The starting design was an 82-residue helical minibinder that rested its second and third helices against the target, rubrerythrin from Deferribacterales.

Target sequence: MEATVVEALKEAAQKEQLTYDFYEKLLSLVSELSAKKIIQELMDTKQRFKKDIEDSIMCGCLDKLGLDSTCKLRDLGIGKTGHSEVVKPDLNVQELLLIAIRHEDTSMKFYEKMAEKFAGSEAGEAFTRLAYDVACHKKDIQYIYDDIVNIEN

Starting binder sequence: MTLREQLIAAYGRKDSKALYIVGIQSKAKYGKGDPDLVELVNDFLEKAVENSDPTPETVELLRAAVQEVKDALEVAEAAAAN

Modelled complex:
């Protein structure tokens, strides 16, 4: 694995850790159960991304990076249910989701930049898969936010 | 296969991830010094991701974006050939 690719993967792992730490801080500030579930899933996803990147660096292989889809956040049923567990969202949940969207957008743009930088190589393909997974993650957060906003309106 | 051909194939399969890959490769190959192409492809990428969970509205938006990217790739590929 080329040194420039290893440096990009190390930067990616560091960014995932910083985002995990940020979400961990938000978790400590939130008491509402569905908000905690959202934050916990976001943290688990970032931890998995970081682990997969670190394993890729250790093995010197890229073939498994970005194969585990993260377009599953909406499977948690947050903000979509039409049954007795309808929770009236507050501004903290909405603010959390907007902040999360910004962080995921920044991650998505970083992975897209690396995908373009290494285009035509196995590394470019790996970064493209990671970018797609983050983009799906961001889309899911956006849908949850939109559902919550529509309920309040 | 050209990127235009890959785009058509990915769209025909309804493959959001393949569409996204073609978009990134299109920016990498033809986007340098062409901010209009970059903007067009970035819009397409968003619509490709939205169609991992399609609705009638998102299907129509993607169809239009695919046509725009296809037309832009035809121009870019023709220019690169000569």
């Amino acid at each position: 694995m080329e040194a420039t690719v290893v440096e990009a993967l190390k930067e990616a792992a560091q960014k995932e850790q910083l985002t995990y730490d940020f979400y961990e801080k938000l978790l400590s500030l939130v008491s509402e159960l569905s908000a905690k579930k959202i934050i916990q899933e976001l943290m688990d996803t970032k931890q998995r991304f970081k682990k997969d990147i670190e394993d890729s660096i250790m093995c010197g292989c890229l073939d498994k990076l970005g194969l585990d889809s993260t377009c599953k956040l909406r499977d948690l049923g947050i903000g979509k249910t039409g049954h007795s567990e309808v929770v009236k969202p507050d501004l903290n949940v909405q603010e959390l989701l907007l902040i999360a969207i910004r962080h995921e957008d920044t991650s998505m743009k970083f992975y897209e930049k690396m995908a373009e930088k290494f285009a035509g190589s196995e590394a470019g393909e790996a970064f493209t898969r990671l970018a797609y997974d983050v983009a799906c993650h961001k889309k899911d957060i956006q849908y949850i936010y939109d559902d919550i906003v529509n309920i309040e309106n | 296969m050209t990127l235009r051909e890959q785009l058509i194939a990915a769209y025909g399969r309804k493959d959001s991830k393949a569409l996204y890959i073609v978009g990134i490769q299109s920016k990498a190959k033809y986007g340098k010094g062409d901010p209009d192409l970059v903007e067009l492809v970035n819009d397409f990428l968003e619509k490709a991701v939205e169609n991992s969970d399609p609705t009638p509205e998102t299907v129509e938006l993607l169809r239009a974006a695919v046509q725009e990217v296809k037309d832009a790739l035809e121009v870019a590929e023709a220019a690169a050939a000569n």

Along binder helix 2, S16, K17, Y20, I21, I24 and K27 covered a target surface that included E112, E116, T128 and Y132. From helix 3, V49 met target Y132, A135, C136 and K139, while D53, in the following loop, paired with target R74. All structures and outcomes described here were computed predictions, untested by experiment.

## Trial 1: Y20L

Binder Y20, which hydrogen-bonded to target E112 and lay against A131 and Y132, became leucine. The variant scored far below the starting design, which remained the reference (the best design so far). No reliable pose emerged, plausibly because leucine supplied neither the ring nor the hydroxyl.

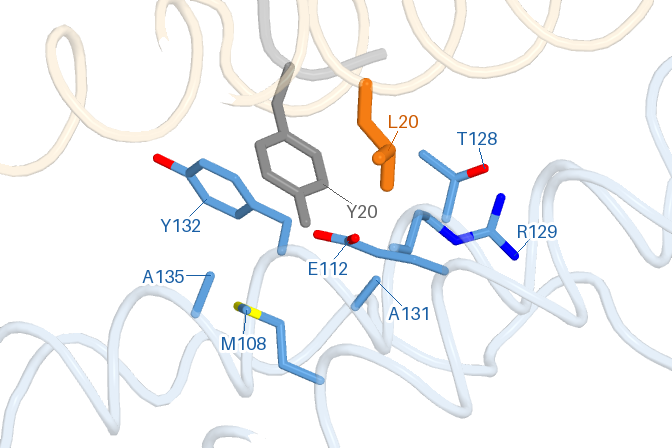
Y20L laid onto the earlier pose, with the old side chain gray, the new one orange and target residues, including E112, A131 and Y132, blue. Here and below, any dashes link polar atoms that lie close in one sampled model; the text goes by what most predictions agree on, which may be fewer bonds.

## Trial 2: E39D/T58S

Binder E39 in helix 3 and T58 in helix 4, neither in steady contact with the target, were each trimmed by one carbon. The pair was predicted to be beneficial and entered the reference. Both sites stayed out of contact, but binder Y20 gained target T128, and binder D53 formed a salt bridge with target K139, near the like-charged D140. The contacts did not reveal which mutation helped, or how.

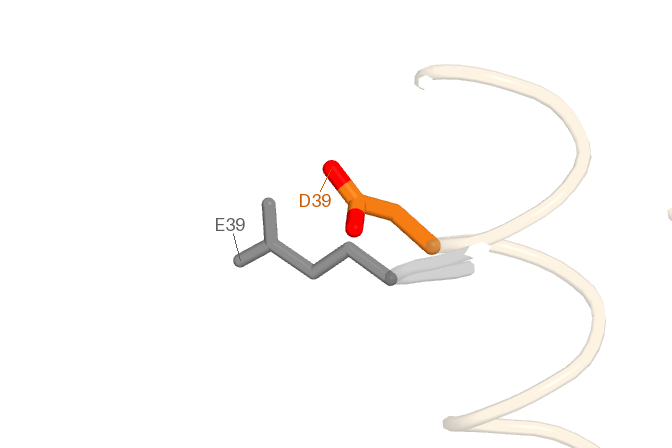
E39D, with no target residue near enough to draw.

## Trial 3: K17W

Tryptophan replaced binder K17, which hydrogen-bonded to the target backbone at G66, leaned on R129 and Y132, and paired with D133. This was computed to be highly unfavorable, and the binder could no longer be placed with confidence. A rigid, uncharged ring probably fitted poorly where a slender cation had lain.

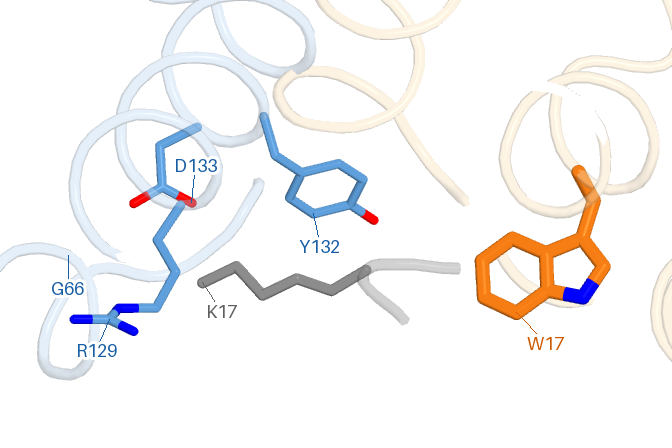
K17W laid onto the earlier pose, with target G66, R129, Y132 and D133.

## Trial 4: L45I/D53E

Before these mutations, binder L45 in helix 3 grazed target E112, and loop residue D53 paired with target K139. The variant was a much poorer predicted binder than the reference. I45 kept the light contact, while E53 switched to target R74 and stayed near D140. Either the redirected salt bridge or a β-branched residue in the helix could have been responsible.

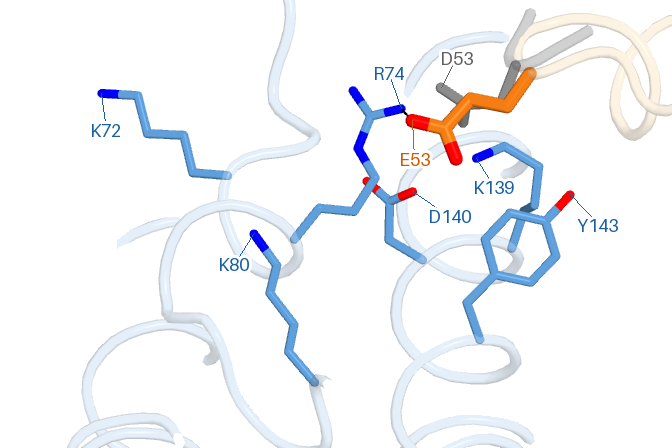
D53E with target residues including R74, K139 and D140.

## Trial 5: A65V

In helix 4, binder A65, which had no lasting target contact, became valine. The mutation was predicted to be neutral and was not kept. Valine also found no partner, which probably explained the indifference, although binder K27 gained packing against target E116 and binder E50 lost a hydrogen bond to target Y143.

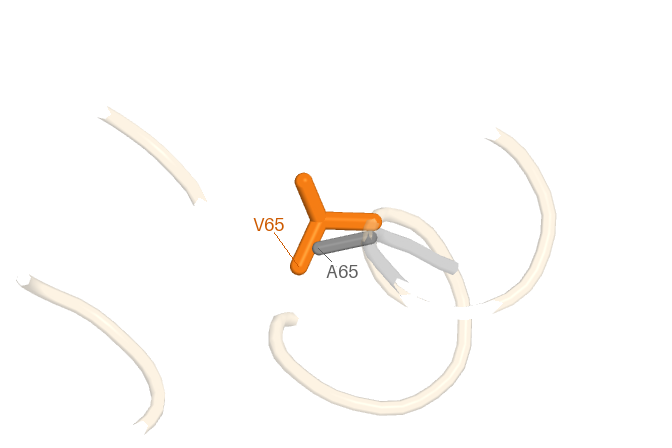
A65V, with no target residue within drawing range.

## Trial 6: V49W

Binder V49, nestled among target Y132, A135, C136 and K139, was enlarged to tryptophan. The result scored far below the reference and had no dependable pose. The site likely lacked room for an indole ring.

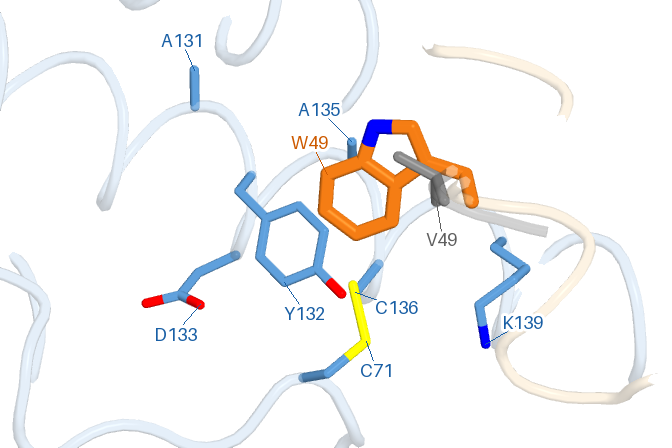
V49W laid onto the earlier pose, with target residues including Y132, A135, C136 and K139.

## Trial 7: E50F

Phenylalanine replaced binder E50 in helix 3, which lay against target K139 and hydrogen-bonded to Y143. The variant scored about level with the reference and was set aside. F50 only brushed target C71 and Y132. Binder D53 lost its salt bridge to target K139 as binder K27 gained one to target E112, so losses and gains may have balanced.

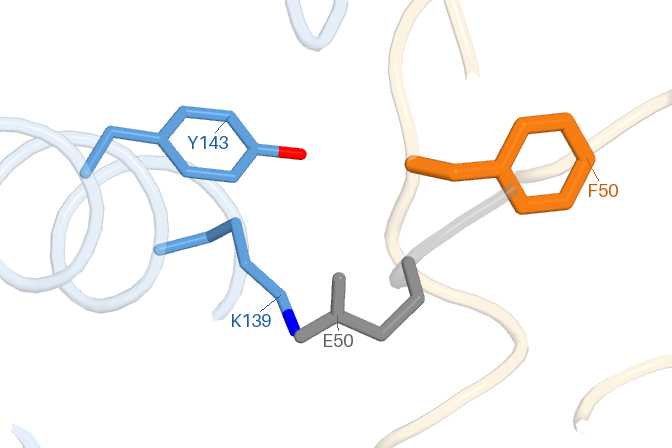
E50F with target K139 and Y143.

## Trial 8: I24N/P54E

This trial changed binder I24, which rested on target E112 and T128, and P54, a loop residue without steady contact. Together the mutations were predicted to be strongly deleterious. N24 retained only target T128, E54 found no partner, and binder K27 lost its salt bridge to target E116. Reduced nonpolar packing was a likely cause, though removing proline could also have loosened the loop.

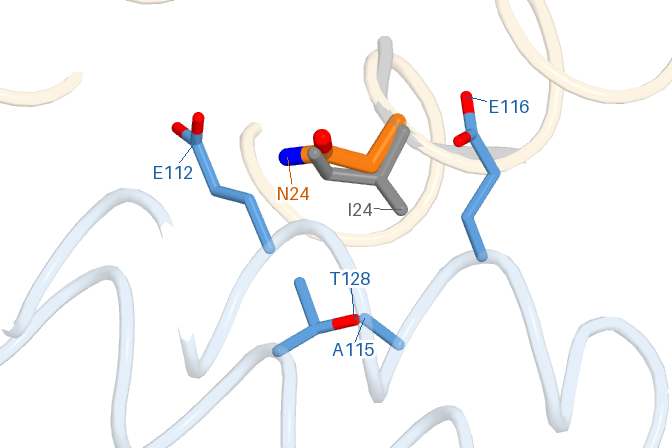
I24N with target E112, A115, E116 and T128.

## Trial 9: V49E

Glutamate took the place of binder V49 against target Y132, A135, C136 and K139. The change was computed to be very unfavorable and left the pose uncertain. Despite the nearby lysine, burying a carboxylate was probably costly. Taken with V49W, this suggested a site suited to a compact, nonpolar residue.

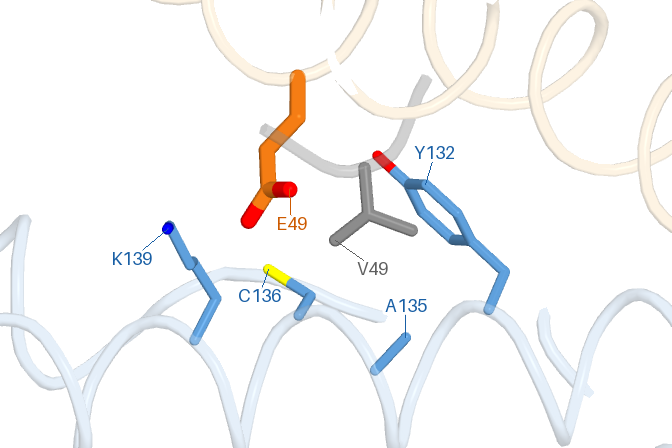
V49E with target Y132, A135, C136 and K139.

## Trial 10: I21V

Binder I21 in helix 2, which touched target T128, was shortened to valine. Its predicted effect was neutral, and the reference stood. V21 still reached T128, suggesting that the missing carbon had contributed little.

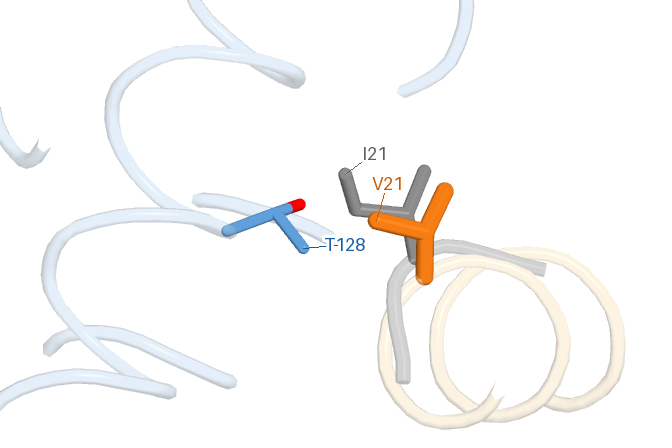
I21V with target T128.

## Trial 11: L45M

Methionine replaced binder L45, in glancing contact with target E112. The variant scored above the reference and succeeded it. M45 itself still only skimmed E112, but binder Y20 now packed against that glutamate, and binder K27 paired with it while resting on target E116. Binder K17 lost target G66 and R129, and binder I24 lost target T128. The flexible, unbranched side chain may have let helix 2 settle toward the target's acidic pair.

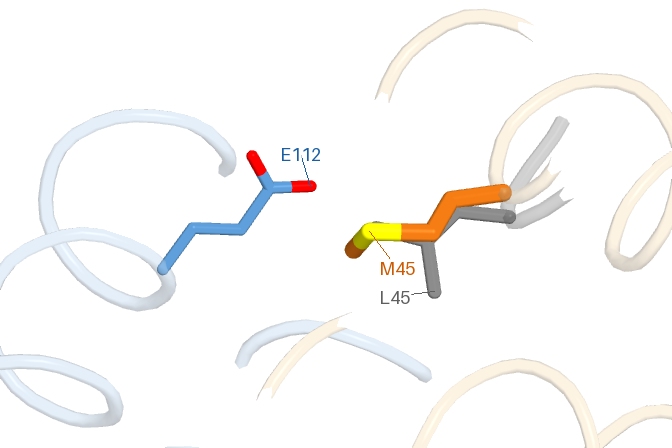
L45M with target E112.

## Trial 12: M45F/E50Q

Both binder residues had made only light contacts, M45 with target E112 and E50 with target K139 and Y143. Mutating them gave a far poorer predicted binder. F45 still grazed E112 and Q50 only K139, while binder Y20 lost its packing against target E112. Since position 50 had earlier tolerated phenylalanine, the ring at 45 was the likelier cause, though it was not tested alone.

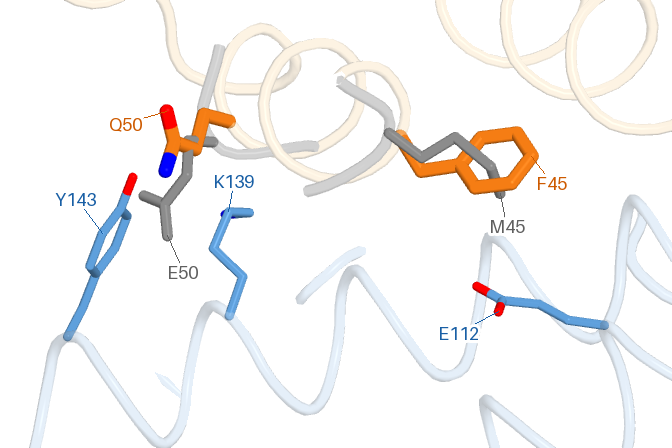
M45F/E50Q with target E112, K139 and Y143.

## Trial 13: I21F

Binder I21, by now scarcely reaching target T128, became phenylalanine. The mutation was computed to be favorable and was carried forward. F21 lay against T128, so the larger side chain apparently closed a gap.

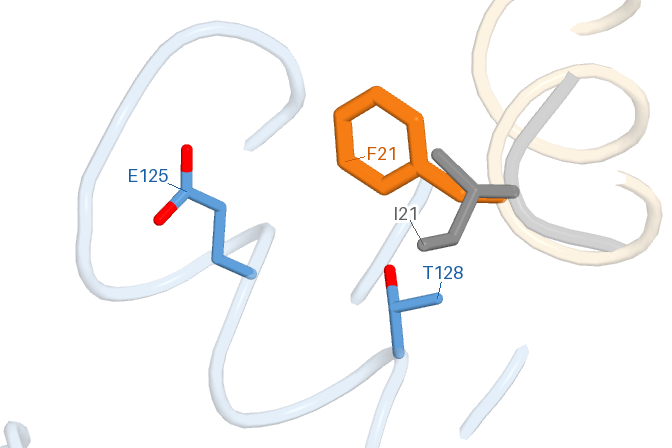
I21F with target E125 and T128.

## Trial 14: Y20F/V49Q

In the reference, binder Y20 hydrogen-bonded to target E112 and also touched T128, A131 and Y132, while binder V49 sat among target Y132, A135, C136 and K139. The double mutant scored far below it. F20 contacted target A131, Y132 and A135 but lost E112 and T128, and Q49 lost target K139. The missing hydroxyl and the polar amide at a nonpolar site could each have contributed.

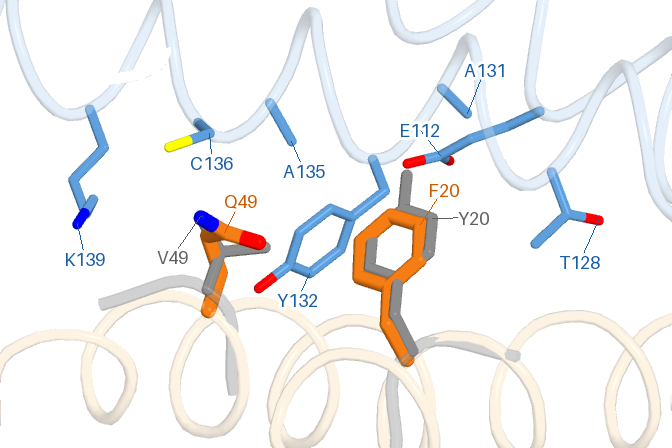
Y20F/V49Q with target residues including E112, Y132, A135 and K139.

## Trial 15: A28V/S52T

Binder A28 in helix 2 lightly touched target E116 and A119, and binder S52 in helix 3 hydrogen-bonded to target K139. Enlarging both was predicted to be deleterious. V28 packed more fully against its partners, and T52 kept the hydrogen bond while adding target C71. However, binder I24 and K27 lost packing against target E116, and I24 against A115 too, so the added bulk may have propped helix 2 away.

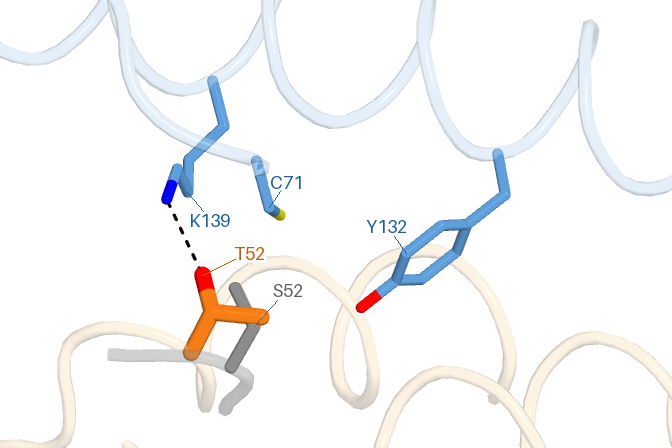
S52T with target C71, Y132 and K139.

## Trial 16: I24G/E50N

Binder I24 had covered target E112, A115 and E116, while binder E50 brushed target K139 and Y143. The combination was computed to be strongly unfavorable. G24 made no steady contact, N50 formed a backbone hydrogen bond with target Y143, and binder Y20 and K27 lost packing against the target glutamates. Glycine probably left a cavity and weakened the helix, although its effect was not separated from that of E50N.

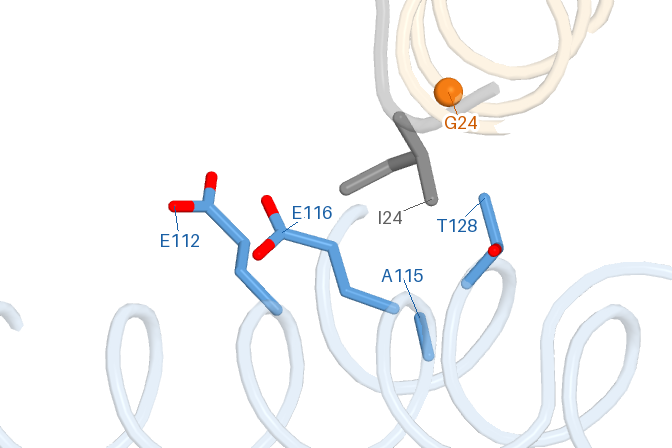
I24G with target E112, A115, E116 and T128.

## The final design

The best design came from trial 13 and carried I21F/E39D/L45M/T58S. It scored far above the starting design and had a confidently predicted interface.

Final binder sequence: MTLREQLIAAYGRKDSKALYFVGIQSKAKYGKGDPDLVDLVNDFMEKAVENSDPTPESVELLRAAVQEVKDALEVAEAAAAN

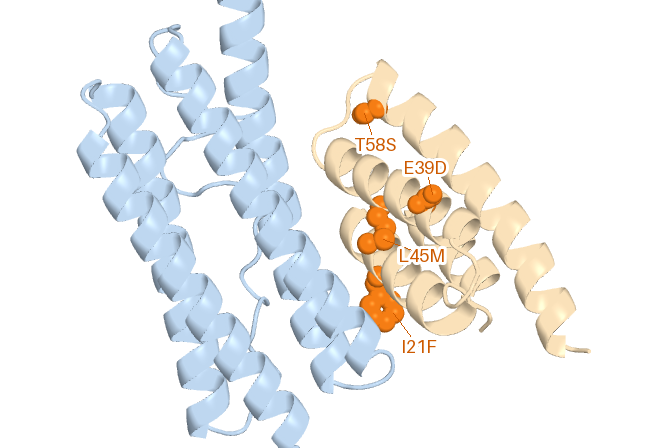
The final complex, with the target pale blue, the binder pale orange and side chains differing from the start as orange spheres.

The predictions favored an interface built around binder Y20 and V49: a tyrosine to hydrogen-bond with target E112 and lie against Y132, and a compact nonpolar residue beside target A135 and C136. They also favored phenylalanine at binder position 21, reaching target T128, and flexible methionine at 45. The best design kept hydrophobic I24 over target A115, cationic K27 paired with target E112 and E116, slender K17 along target Y132, and small, polar S52 bonded to target K139.

On the binder, the predictions argued against leucine at 20, tryptophan at 17, and great bulk or negative charge at 49. Less certainly, because the evidence came from paired mutations, they disfavored a polar or absent side chain at 24, β-branched or aromatic residues at 45, and added bulk at 28 and 52, where new contacts came at the expense of existing ones.